The target is an MmcQ/YjbR family DNA-binding protein from Myxococcota.

Target sequence: MLAKAREVCLAQPEATEQIAWGEPTWRLGGKLFAQFDDHHHGGEHVSIWLPAPEGAQGALIDAEPEHIWRPPYVGHLGWIAVKLDTDPPWPMVEALVAQAHQLIASKQKPKRVTASRPTTRRRRS

Starting binder sequence: MSEAEKEIKRLGIEVAKNPSDENAERLYDAVVKVSESDEEAKELMLLGLKVWYRNQGDGSLFTDVGEGLLMLLQVLGVTEEEVLEALKQ

All structures and outcomes here were predicted rather than measured, and real binding may differ.

## Variant 1

The binder mutation Phe62→Trp made no appreciable difference in silico, so the starting sequence remained the working design. Both rings lay against target Trp21, suggesting that the larger one added little at this loop position. New contacts elsewhere with target Tyr73 brought no net benefit.

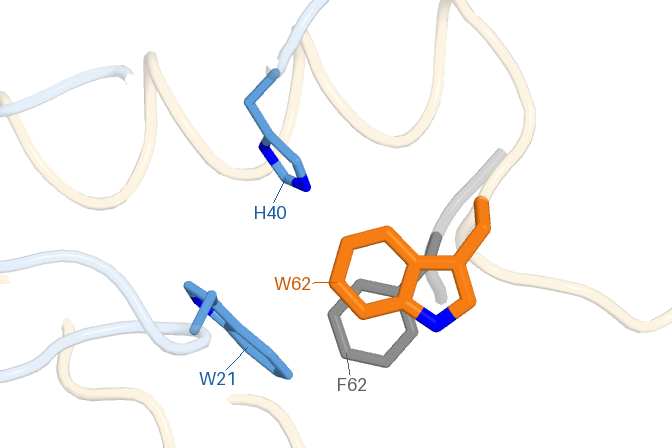
Phe62→Trp beside target Trp21 and His40, with the old side chain gray, the new one orange and target residues blue. Here and below, any dashes link polar atoms that lie close in one sampled model; the text goes by what most predictions agree on, which may be fewer bonds.

## Variant 2

Glu80→Leu underperformed the working design in silico and was dropped. The glutamate, in binder helix 5, had both rested against target Trp21 and hydrogen-bonded to its backbone. Leucine kept the contact but could not supply that bond, a likely reason for the decline. Binder Leu61 also lost touch with Trp21.

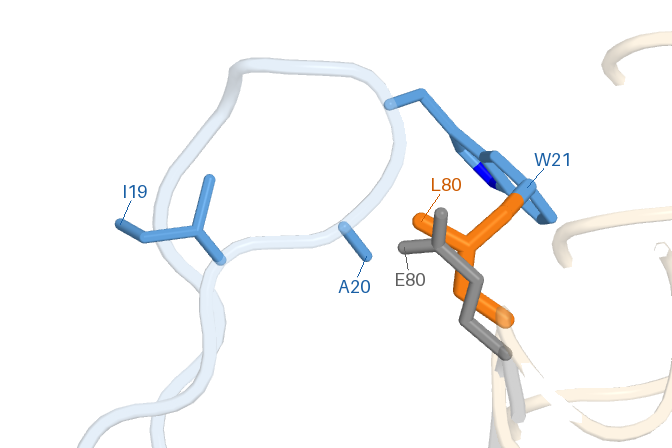
Glu80→Leu with target Ile19, Ala20 and Trp21.

## Variant 3

Leu72→Val + Gln74→Asn underperformed by a wide margin in silico, and neither was kept. In binder helix 4, Gln74 had hydrogen-bonded to target Arg27 and Gln35, while the shorter asparagine reached only Gln35. Leu72 had grazed target Tyr73, Val74, His76 and Leu77; valine brushed only Val74. Lost reach at either position may have mattered.

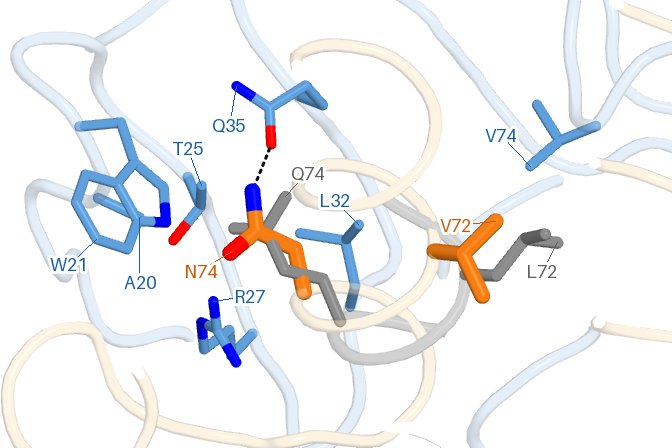
Leu72→Val + Gln74→Asn with target residues including Arg27, Gln35 and Val74.

## Variant 4

With Glu80→Tyr, the binder underperformed in silico, and glutamate stayed. Like leucine, tyrosine touched target Trp21 without bonding to its backbone. An aromatic ring apparently could not make up for the carboxylate's hydrogen bond.

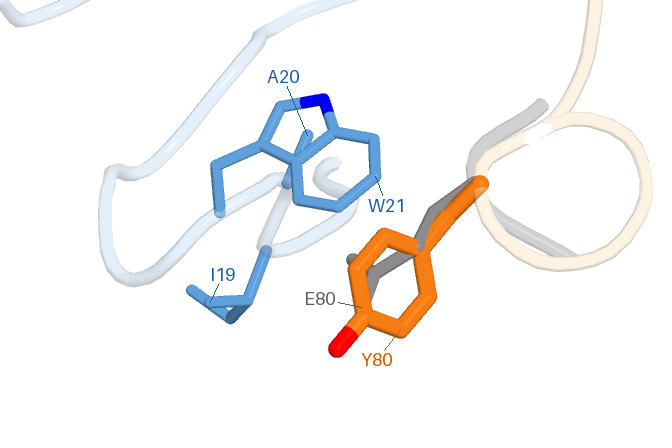
Glu80→Tyr near target Ile19, Ala20 and Trp21.

## Variant 5

Met71→Asn + Leu76→Phe heavily underperformed in silico and was discarded. Binder Met71 had nestled among target Gln35, Trp49, Val74 and Trp79, a largely hydrophobic pocket suited to a long, flexible, nonpolar chain. Asparagine made only a hydrogen bond to Gln35, and binder Val75 shifted from target Trp79 to Leu77. Binder position 76 skimmed target Lys31 before and after. Vacating the pocket was the likelier cause, though neither mutation was tested alone.

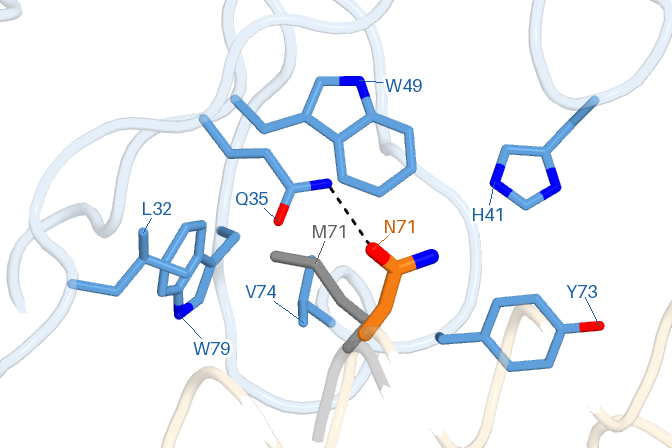
Met71→Asn among target residues including Gln35, Trp49, Val74 and Trp79.

## Variant 6

Leu70→Ser underperformed in silico and was not retained. The serine, in binder helix 4, still touched target Trp21 and even added a hydrogen bond to it, but binder Leu84 lost contact with that residue. Nonpolar bulk around the indole ring seemed worth more than the new bond.

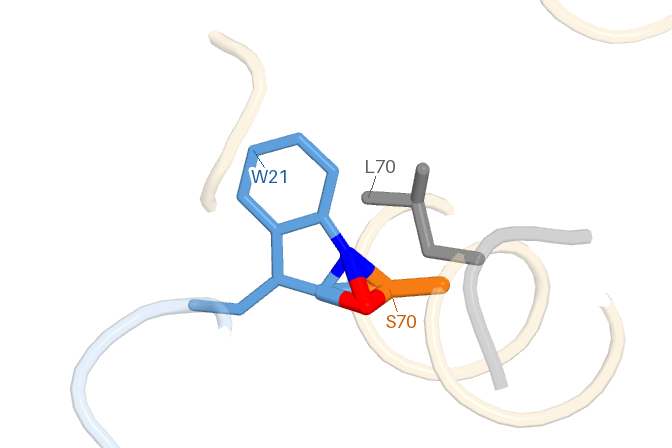
Leu70→Ser next to target Trp21.

## Variant 7

Gln74→Glu ran level with the working design in silico, so glutamine remained. Its hydrogen bonds to target Arg27 and Gln35 gave way to a salt bridge with Arg27 and a hydrogen bond to target Trp21. A polar side chain long enough to reach Arg27 appeared sufficient, whether charged or neutral.

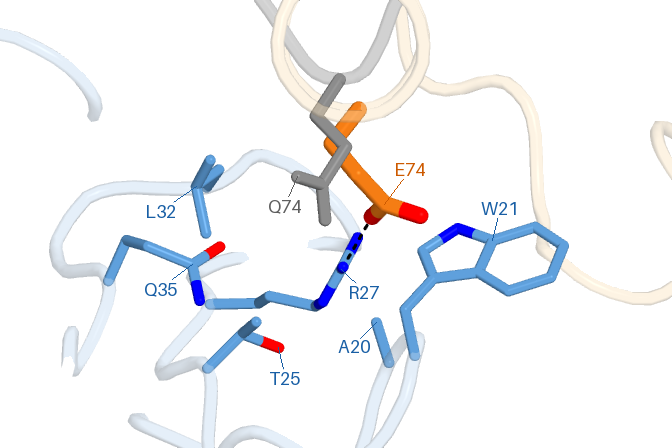
Gln74→Glu with target residues including Trp21, Arg27 and Gln35.

## Variant 8

Val83→Thr outperformed in silico, and this variant became the working design. Threonine is shaped much like valine and leaned on target Trp21 in the same way, so the local contacts did not explain the gain. Farther off, binder Asp21 gained a hydrogen bond to target Tyr73, and binder Ala24 and Glu25 settled against that residue. Similar shifts had accompanied variants that did not improve, however.

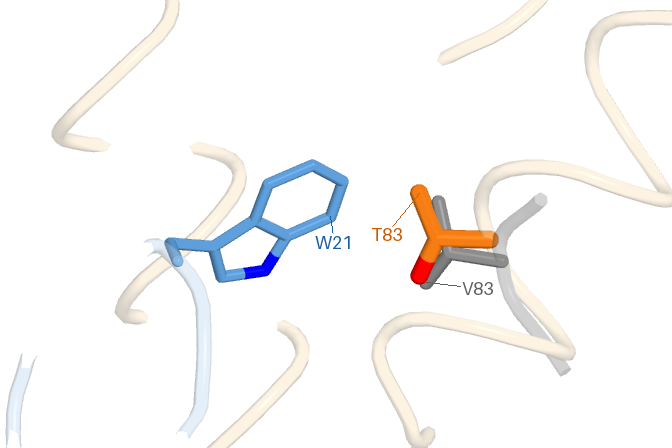
Val83→Thr beside target Trp21.

## Variant 9

Gly77→Asp outperformed the working design in silico and was carried forward alongside Thr83. The glycine, in a binder loop, had only grazed target Gly30. Aspartate lay against target Lys31 and formed a salt bridge with it. The benefit probably came from placing a negative charge beside the lysine where there had been no side chain.

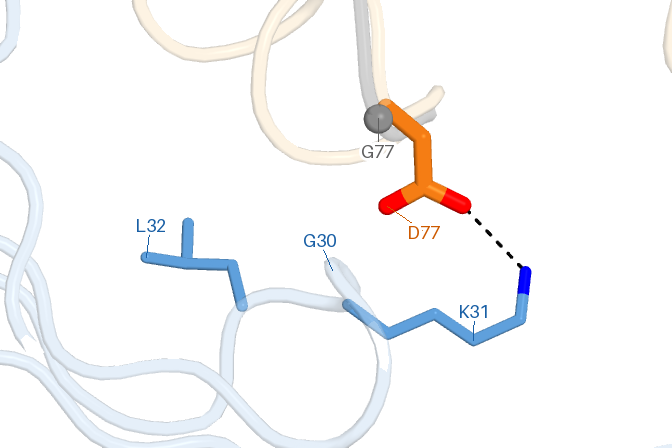
Gly77→Asp with target Gly30, Lys31 and Leu32.

## Variant 10

Leu72→Pro sharply underperformed in silico and was set aside. In the working design, binder Leu72 now rested against target Tyr73, whereas proline held no lasting contact with the target. Lacking a backbone amide hydrogen, proline may also have strained binder helix 4, which carried Leu70, Met71 and Gln74.

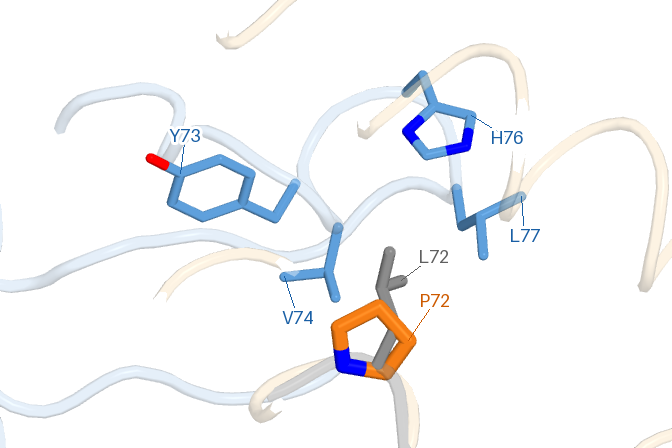
Leu72→Pro near target Tyr73, Val74, His76 and Leu77.

## Variant 11

In silico, Asp64→Glu was roughly neutral, and the working design stood. Binder Asp64 had hydrogen-bonded to target Tyr73 through both its backbone and its side chain. The longer glutamate kept only the backbone bond, suggesting that the side-chain bond contributed little.

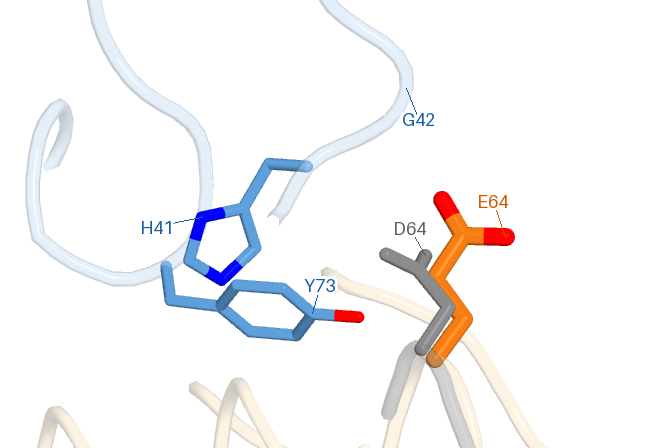
Asp64→Glu with target His41, Gly42 and Tyr73.

## Variant 12

Glu25→Trp left performance in silico about unchanged and was not adopted. In binder helix 2, the glutamate had touched target Tyr73 and His76; tryptophan met only His76. Binder Asp21 switched its hydrogen bonding from the Tyr73 side chain to that residue's backbone and to His76, and binder Asp64 bonded to target His41. Meanwhile, binder Asp29 lost its bond to His76, and binder Met71 left target Trp49. Gains and losses may have cancelled.

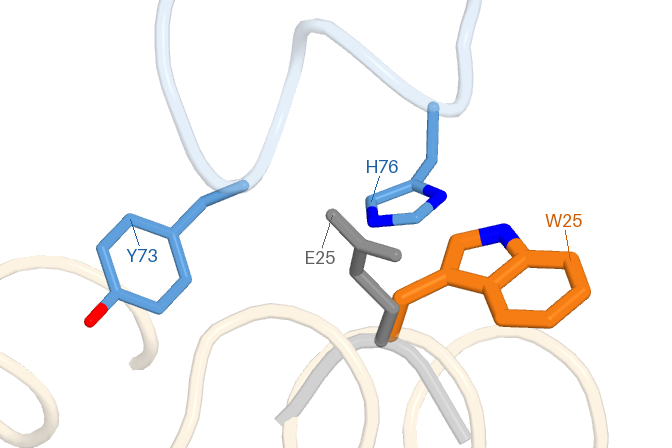
Glu25→Trp beside target Tyr73 and His76.

## Variant 13

The Glu25→Ile variant underperformed in silico, leaving glutamate in place. Isoleucine preserved the contacts with target Tyr73 and His76. Binder Asp21 moved its bond to the Tyr73 backbone, but it had also done so with tryptophan, so the contacts offered no clear explanation. One possibility is that isoleucine's branching near the backbone fitted this helix position poorly.

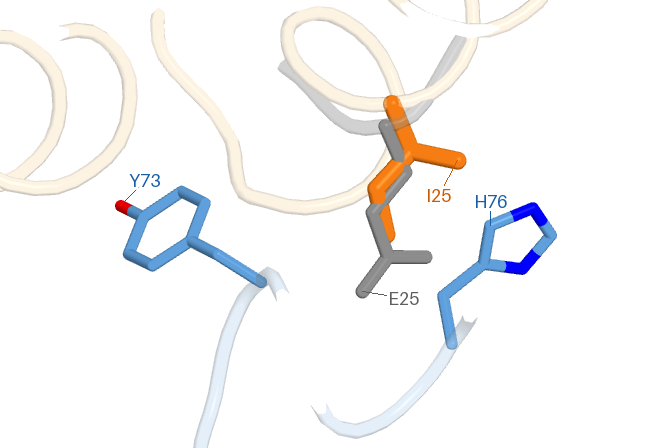
Glu25→Ile beside target Tyr73 and His76.

## Variant 14

Glu80→Lys underperformed in silico and was rejected. Lysine stayed against target Trp21 but lost the hydrogen bond to its backbone. Aliphatic, aromatic and positively charged replacements had now all given up that bond and all fared worse, pointing to a need for a well-placed hydrogen-bond acceptor.

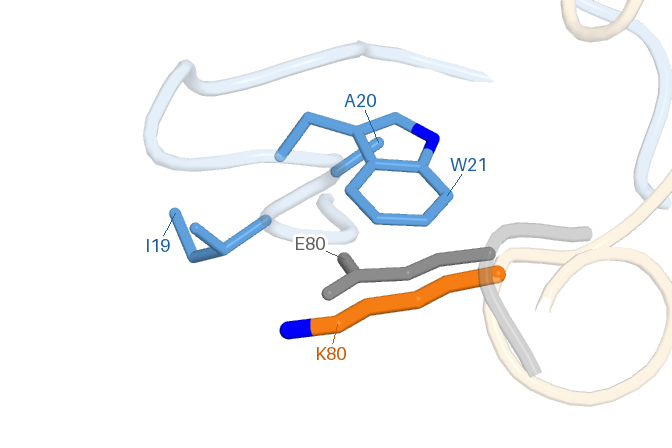
Glu80→Lys with target Ile19, Ala20 and Trp21.

## Variant 15

Ser20→Leu + Asp21→Glu outperformed in silico, and both entered the working design. Binder Asp21 had touched target Tyr73 and hydrogen-bonded to its side chain. The longer glutamate lay across target Pro72 and Tyr73 and bonded to the Tyr73 backbone. Binder Ser20 had brushed Tyr73, while leucine made no persistent target contact. Elsewhere, binder Asp64 gained a bond to target His41, and binder Glu25 left Tyr73. Glutamate's extra reach was a plausible cause, but the two mutations were never separated.

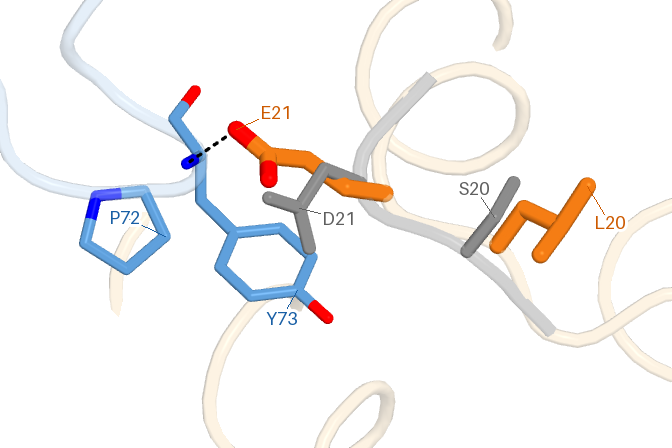
Ser20→Leu + Asp21→Glu with target Pro72 and Tyr73.

## Variant 16

Tyr28→Phe matched the working design in silico, or nearly so, and tyrosine stayed. Either ring sat against target Leu77, so the hydroxyl appeared dispensable at this position in binder helix 2.

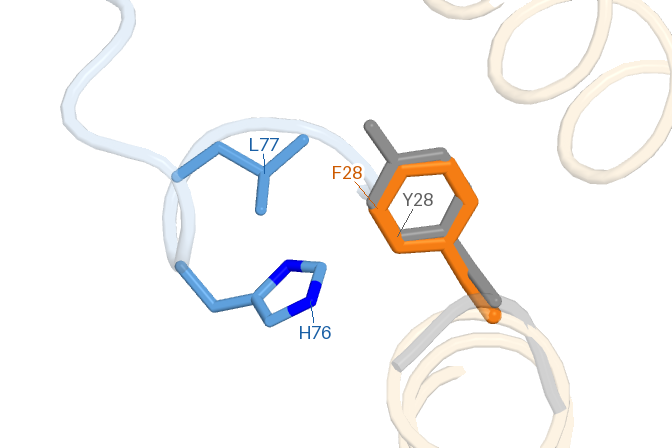
Tyr28→Phe near target His76 and Leu77.

## Final design

Variant 15 was the best overall, carrying Ser20→Leu + Asp21→Glu + Gly77→Asp + Val83→Thr. It far outperformed the starting binder in silico, and its interface was predicted with confidence.

Final binder sequence: MSEAEKEIKRLGIEVAKNPLEENAERLYDAVVKVSESDEEAKELMLLGLKVWYRNQGDGSLFTDVGEGLLMLLQVLDVTEEETLEALKQ

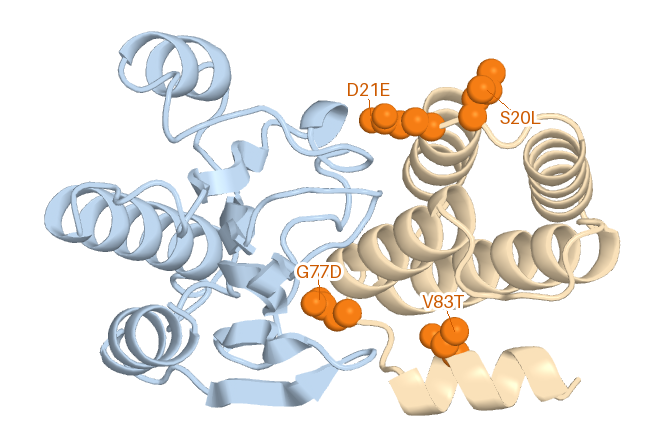
The final complex, with the target pale blue, the binder pale orange and side chains that differ from the start as orange spheres.

## What the predictions favored

The predictions favored surrounding target Trp21 with binder Leu61, Leu70, Leu84 and an aromatic residue at 62, with threonine preferred to valine at 83 and Glu80 bonding to the Trp21 backbone. They also supported a long nonpolar residue, Met71, in the pocket lined by target Gln35, Trp49, Val74 and Trp79, with binder Val75 alongside.

Around these patches, the preferred binder had glutamine or glutamate at 74 to reach target Arg27, and aspartate at 77 to pair with target Lys31. Binder Glu21, introduced together with Leu20, covered target Pro72 and Tyr73. Binder Glu25 and Asp29 met target His76, an aromatic ring at 28 met target Leu77, and either acidic residue served at 64, beside target Tyr73.

The predictions argued against replacing binder Glu80, shrinking Leu70 to serine, and placing isoleucine at 25 or proline at 72. Asparagine at 71 or 74 also looked unfavorable, though each was tried only with a second mutation.